# Designing a nanobody against a DUF3024 domain-containing protein

The target was a DUF3024 domain-containing protein from Micromonosporaceae.

Target sequence: MADTLHRTTRVRVFDRAGPGTPTQKRRTRRPALADERAPEALIHLREALAPRPDTQVMDWMEWPVLWLELLGPDDARSTTPGLLHCGWLRWGSDGDLELRNPTAIVQWLTRWAPAATAAIAE

Starting nanobody, numbered sequentially along the chain: QVQLQESGGGLVQPGGSLRLSCAASGSDFSRLHFGWYRQDPGKGRELVALIRSDGNPGYAGSVKGRFTISRDNAKNTVYLEMSSLKPEDTAVYYCNAFRGGFYGPRIDFWGQGTQVTVSS

Predicted complex (target, then binder):
């Protein structure tokens, strides 16, 4: 996880439906709520997505409220973690990890992905 | 100010079942999230199960399929139903209530714990 975040050069934010998969009727993925490459945004994102060092792996019975598509150099797709309510991050098959500072992801979304902030209300 | 009181612990044989209760008072129960933690002597507390204010639950892998967390907002009570109990489940179980963490500082409240002992 830490290595993937460090290599991320672009992040795209999607609602619960996610980025989608191209089909014959739909030639492109769904539009993102935000699409950020700014170095400041990426630096703050890495901090906002950092798990607690002692996080336990949980299995929440909920679907993520947002998806964060992480892209590396040349827009190579690496992973798309899901943001859960109450400060948890679904990291693929590695399970659900508790964020060190969940307020930081709220602040990040407010600044760089304001269209997504309604999804984390409550 | 939230106060939590656990009950329902005891001695049980492996394969047995217990139901823990956590009675909450002193705040708006329906806006709180709850969790059950457990602790072996000399170790830190381990998160076992969580239930969000809207009723959505989460479980540690070691208890998934054996334990069920639930809440009854009318009775201001959270439950942990434990089945297929193993000696490894022996611990003091603590109820936790919390709010915040997204839109302000996280505030936690803790009960005093109830002993669960699984022994043949």
């Amino acid at each position: 996880m830490a290595d993937t975040l460090h290599r991320t050069t672009r992040v795209r934010v999607f609602d619960r439906a996610g980025p989608g998969t191209p089909t014959q009727k739909r030639r492109t993925r769904r539009p993102a709520l935000a699409d950020e490459r700014a170095p400041e945004a990426l630096i703050h994102l890495r901090e906002a997505l950092a798990p607690r060092p002692d996080t336990q792996v949980m299995d929440w019975m909920e679907w993520p409220v947002l998806w964060l598509e992480l892209l590396g150099p040349d827009d190579a797709r690496s992973t798309t973690p899901g943001l859960l309510h109450c400060g948890w991050l679904r990291w693929g098959s590695d399970g659900d990890l508790e964020l060190r500072n969940p307020t930081a992801i709220v602040q990040w979304l407010t600044r760089w992905a304001p269209a997504a902030t309604a999804a984390i209300a409550e | 100010q939230v106060q939590l009181q656990e009950s329902g612990g005891g001695l049980v044989q492996p394969g047995g079942s217990l139901r823990l209760s956590c009675a909450a008072s002193g705040s708006d129960f329906s806006r709180l999230h709850f969790g059950w933690y457990r602790q072996d002597p000399g170790k830190g507390r381990e998160l076992v199960a969580l239930i969000r204010s809207d009723g959505n639950p989460g479980y540690a892998g070691s208890v998934k399929g054996r334990f069920t967390i639930s809440r009854d907002n009318a009775k201001n009570t959270v439950y942990l139903e434990m089945s297929s109990l193993k000696p490894e489940d022996t611990a003091v179980y603590y109820c936790n209530a919390f709010r915040g963490g997204f839109y302000g500082p996280r505030i936690d409240f803790w009960g005093q714990g109830t002993q669960v002992t699984v022994s043949s």

All structures and binding outcomes described here were computed predictions, not measurements.

## The CDR3 and CDR2 loops

The first mutant combined N56V in CDR2 with F102T in CDR3 and ranked about level with the starting design, which was retained. Val56 kept the contact with target Glu62 and added Met61. Phe102 had rested against target Cys86, Gly87, Pro102, Ile105 and Val106, whereas the smaller threonine only grazed the surface. The two mutations may have offset each other, but neither was tested alone.

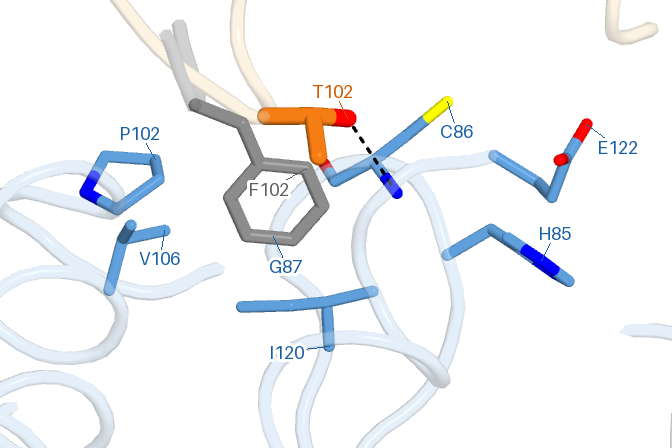
F102T near target Cys86, Pro102 and Val106, with the old side chain in gray, the new one in orange and target residues in blue. These views use one predicted model apiece and draw its polar contacts as dashes; the text follows the consensus of the predictions, so the two can differ.

G100F, in CDR3, was predicted to bind worse. The glycine had made no stable contact with the target, and the phenylalanine could not be placed reliably, so contacts offered no explanation.

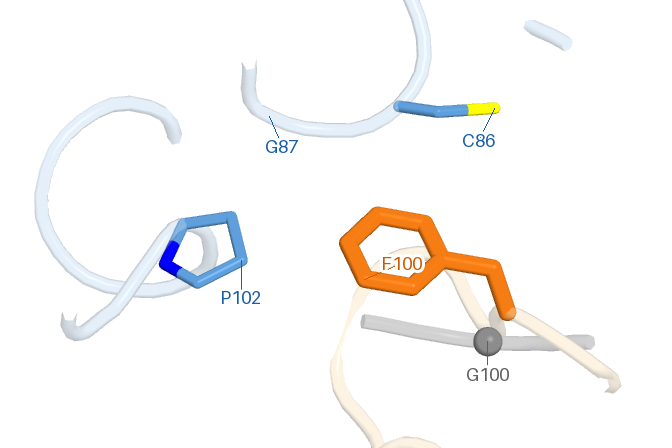
G100F beside target Cys86, Gly87 and Pro102.

D54N, in CDR2, gave a predicted gain and was carried forward. Neither side chain touched the target consistently, but nearby binder Asn56 acquired a hydrogen bond to target Glu62. Removing a negative charge may have helped the loop settle beside that glutamate.

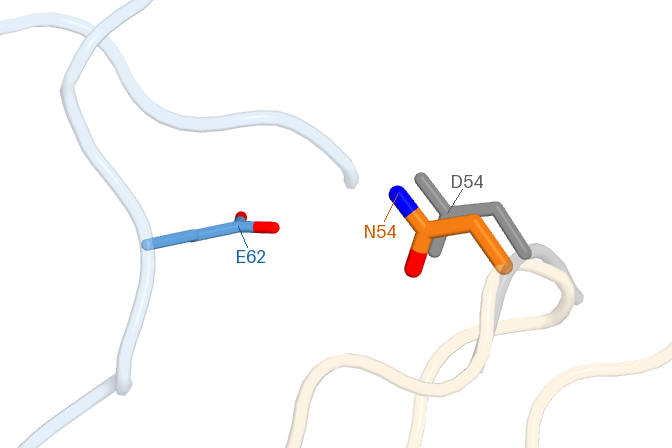
D54N shown with target Glu62.

With R52K, also in CDR2, predicted binding was weaker. Arginine had lain against target Trp60, His85 and Cys86 and formed a salt bridge with Glu62. Lysine kept these interactions and hydrogen-bonded to the backbone of His85, so no missing contact accounted for the result. Perhaps arginine's broad, flat guanidinium group fitted the site better than lysine's compact amine.

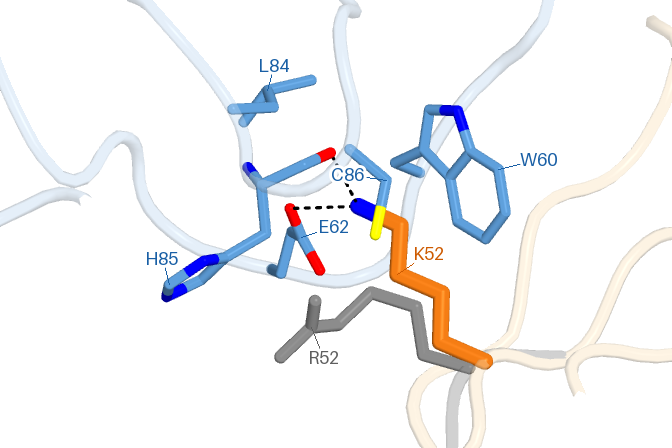
R52K among target Trp60, Glu62, His85 and Cys86.

The mutant pairing P57S in CDR2 with Y103L in CDR3 ranked lower. Serine preserved the backbone hydrogen bond with target Met61 but lost proline's packing against that residue. Leucine still met target Val106 but, having no hydroxyl, gave up tyrosine's hydrogen bond to the backbone of target Ile120. Either loss could have mattered.

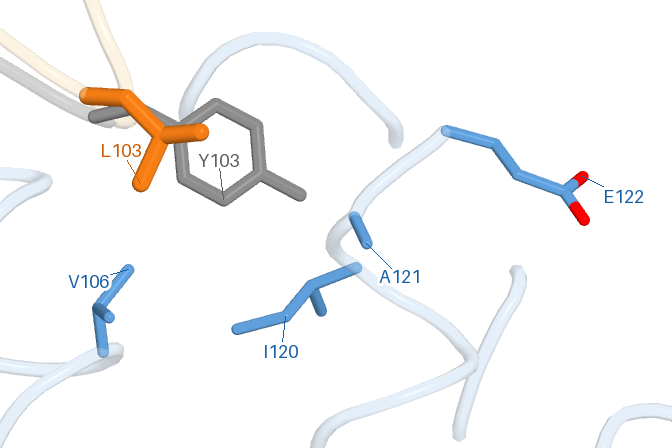
Y103L near target Val106, Ile120, Ala121 and Glu122.

G101S, in CDR3, brought a predicted loss. Glycine had brushed target Pro102 and Thr103, while serine brushed Glu122 instead. Such faint contacts explained little, although the loop may have depended on the backbone freedom that glycine allows.

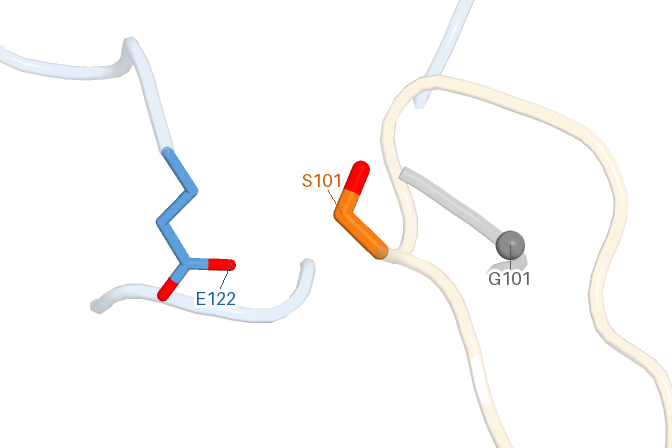
G101S near target Glu122, with the old binder superimposed on the new pose.

## The target strand around Trp60

G58A, in CDR2, was predicted to bind better and joined D54N in the best design so far. Glycine had only skimmed the target from Met58 to Met61. Alanine's methyl group nestled against Met58 and Trp60, both on a target strand, although binder Leu47 lost its contact with target Trp88. The methyl probably filled a small hydrophobic gap between the two chains.

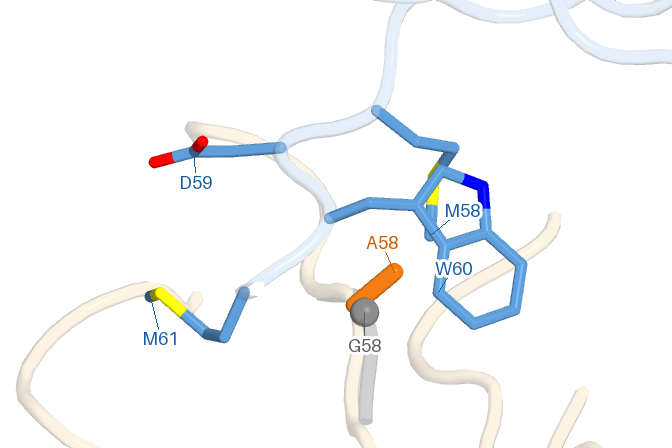
G58A alongside target Met58, Asp59, Trp60 and Met61.

## The target loops at Cys86 and Met61, and the nearby helices

Two CDR3 mutations, G100F and G104I, together ranked higher, and both were kept. Neither glycine had held a steady contact. Phe100 now leaned on target Cys86 and Pro102, while Ile104 found no lasting partner on the target. Elsewhere, binder Phe98 reached target Cys86, and binder Leu47 regained target Trp88. Binder Phe102 left target Cys86 and Gly87, and binder Arg52 lost a hydrogen bond to the backbone of target His85.

G100F alone had ranked lower in the starting design, so its effect apparently depended on context. Ile104 may have reshaped the loop, but D54N and G58A were also present by now, and the gain could not be assigned to one mutation.

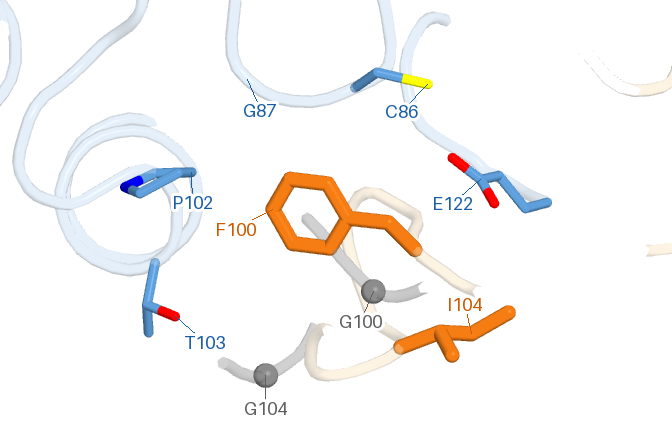
G100F and G104I with target Cys86, Gly87, Pro102, Thr103 and Glu122.

P57I, in CDR2, weakened predicted binding. Like proline, isoleucine touched target Met61 and shared a backbone hydrogen bond with it. Binder Arg52 recovered its bond to the backbone of target His85, while binder Phe98 slipped off target Cys86. Both mutants lacking Pro57 ranked lower, which suggested that its rigid ring helped to shape CDR2.

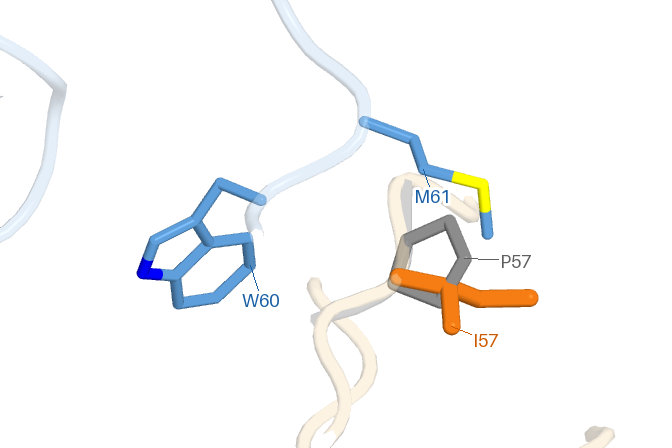
P57I next to target Trp60 and Met61.

F98W, in CDR3, ranked below the best design so far. Phenylalanine had sat snugly against target Cys86, but tryptophan made only glancing contact, even as binder Phe100 picked up target Gly87. The larger ring probably fitted this spot less well.

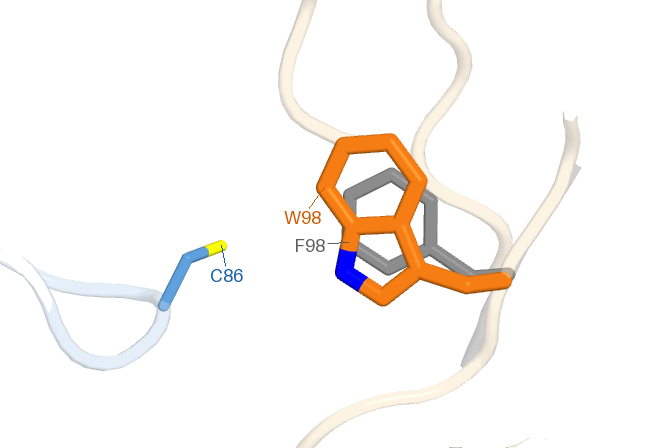
F98W beside target Cys86.

For F102E, the predicted loss was large. By this stage, binder Phe102 occupied a mostly hydrophobic patch formed by target Val65, Leu83, His85, Val106 and Ile120. Glutamate retained only Val106, and binder His33, Leu47 and Asn56 also lost packing contacts. Placing a charge among nonpolar groups was probably costly. Neutral threonine had been tolerated here, though alongside N56V and before the CDR3 contacts rearranged.

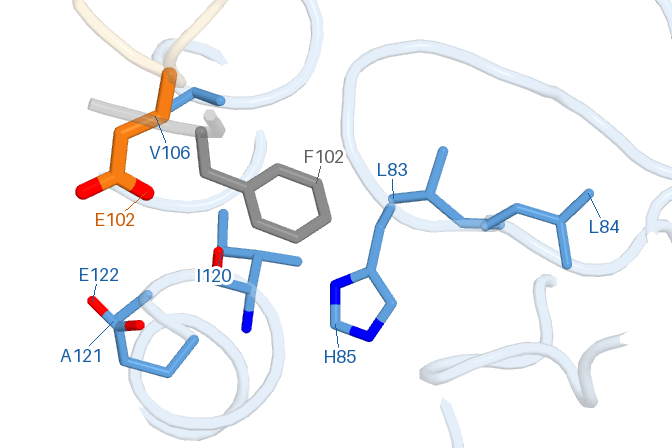
F102E among target Leu83, His85, Val106 and Ile120.

F100D was predicted to bind far worse. Aspartate stayed against target Cys86 but lost the ring's contact with target Pro102. Binder His33 and Phe98 both parted from Cys86, and binder Leu47 from target Trp88. The ring had seemingly become part of a nonpolar cluster that a short, charged side chain could not support.

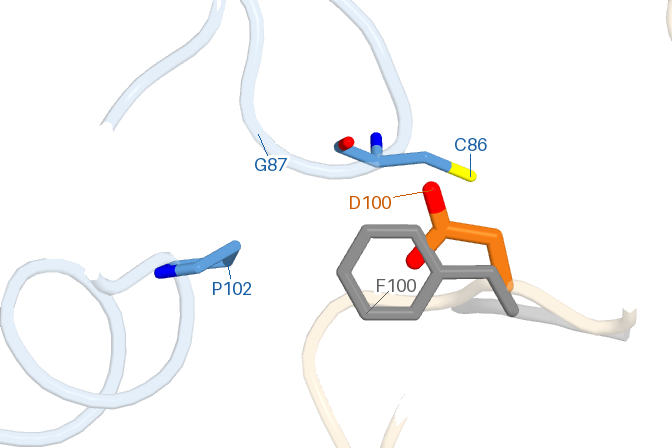
F100D near target Cys86, Gly87 and Pro102.

## CDR2 against target Trp60, Glu62 and Trp88

R52T made predicted binding much weaker. Arginine had spanned target Trp60, Glu62, His85 and Cys86, with a salt bridge to the glutamate and a hydrogen bond to the histidine. Threonine reached only Trp60, and binder Asn56 lost its hydrogen bond to Glu62 as well. Taken with R52K, this suggested that the site rewarded arginine's shape in addition to its length and charge.

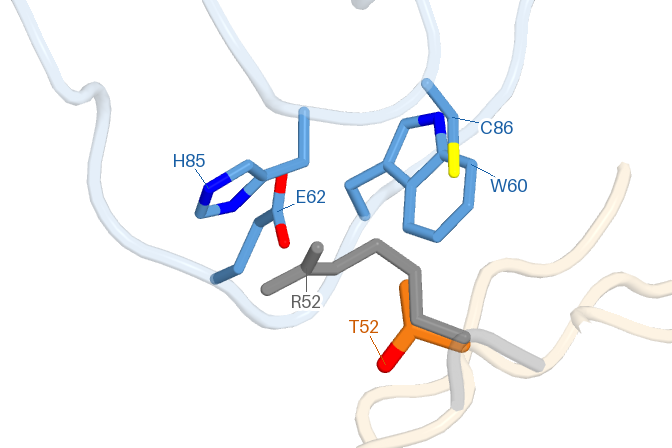
R52T with target Trp60, Glu62, His85 and Cys86.

Combining L50Y in CDR2 with R106W in CDR3 produced a mutant that ranked far lower. Leu50 had been tucked against target Met58, Trp60 and Trp88, and Arg106 had formed a salt bridge with target Glu98. Neither replacement could be positioned with confidence, so the cause remained uncertain, although an uncharged tryptophan cannot form a salt bridge.

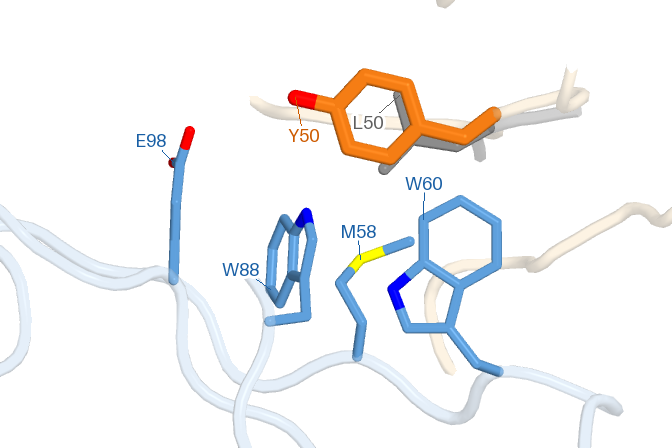
L50Y near target Met58, Trp60, Trp88 and Glu98.

Pairing L50Y with N56H, both in CDR2, led to a large predicted loss. Tyrosine met target Trp60 and Trp88 but not Met58, and histidine touched target Glu62 without asparagine's hydrogen bond. Binder Phe98 also lost target Cys86. The shared mutation hinted that tyrosine was too bulky or polar for position 50, but L50Y was never tested alone.

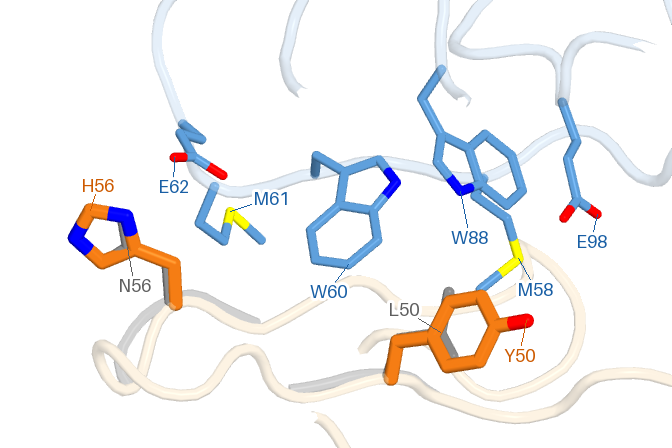
L50Y and N56H with target Met58, Trp60, Met61, Glu62 and Trp88.

## The interface as a whole

The best design overall carried D54N, G58A, G100F and G104I. It was predicted to bind far better than the starting nanobody, and its interface was modeled with confidence.

Final sequence: QVQLQESGGGLVQPGGSLRLSCAASGSDFSRLHFGWYRQDPGKGRELVALIRSNGNPAYAGSVKGRFTISRDNAKNTVYLEMSSLKPEDTAVYYCNAFRFGFYIPRIDFWGQGTQVTVSS

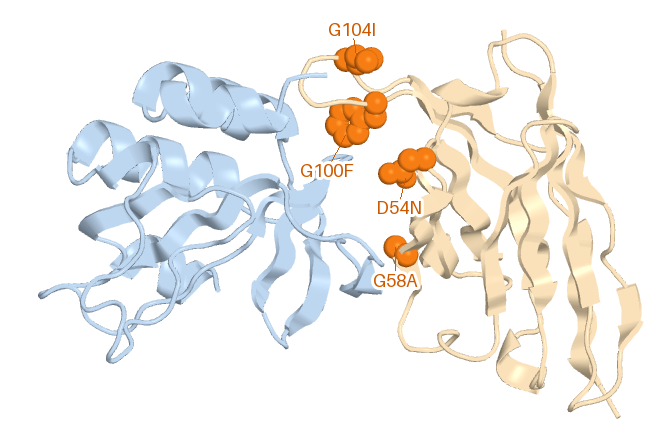
The final complex, with the target in pale blue, the binder in pale orange and the side chains changed by D54N, G58A, G100F and G104I as orange spheres.

Along the target's Trp60 strand, the predictions favored compact nonpolar binder residues: Leu50, Pro57 and Ala58. Near target Glu62, they favored arginine at binder position 52 and neutral asparagine over aspartate at 54, with Asn56 supplying a hydrogen bond. In CDR3, they favored phenylalanines at 98 and 100 around target Cys86, the latter in a design that also carried Ile104, and at 102 on the hydrophobic patch around target Val106.

Binder His33, Leu47, Tyr59 and Tyr103 completed the interface, together with salt bridges from binder Lys64 and Arg106 to target Asp59 and Glu98, respectively, although none of these positions was mutated on its own. The changes to avoid, by these predictions, were above all acidic residues at 100 or 102, a short neutral side chain at 52 and the combinations containing Tyr50. Even modest substitutions such as R52K, F98W and G101S were disfavored.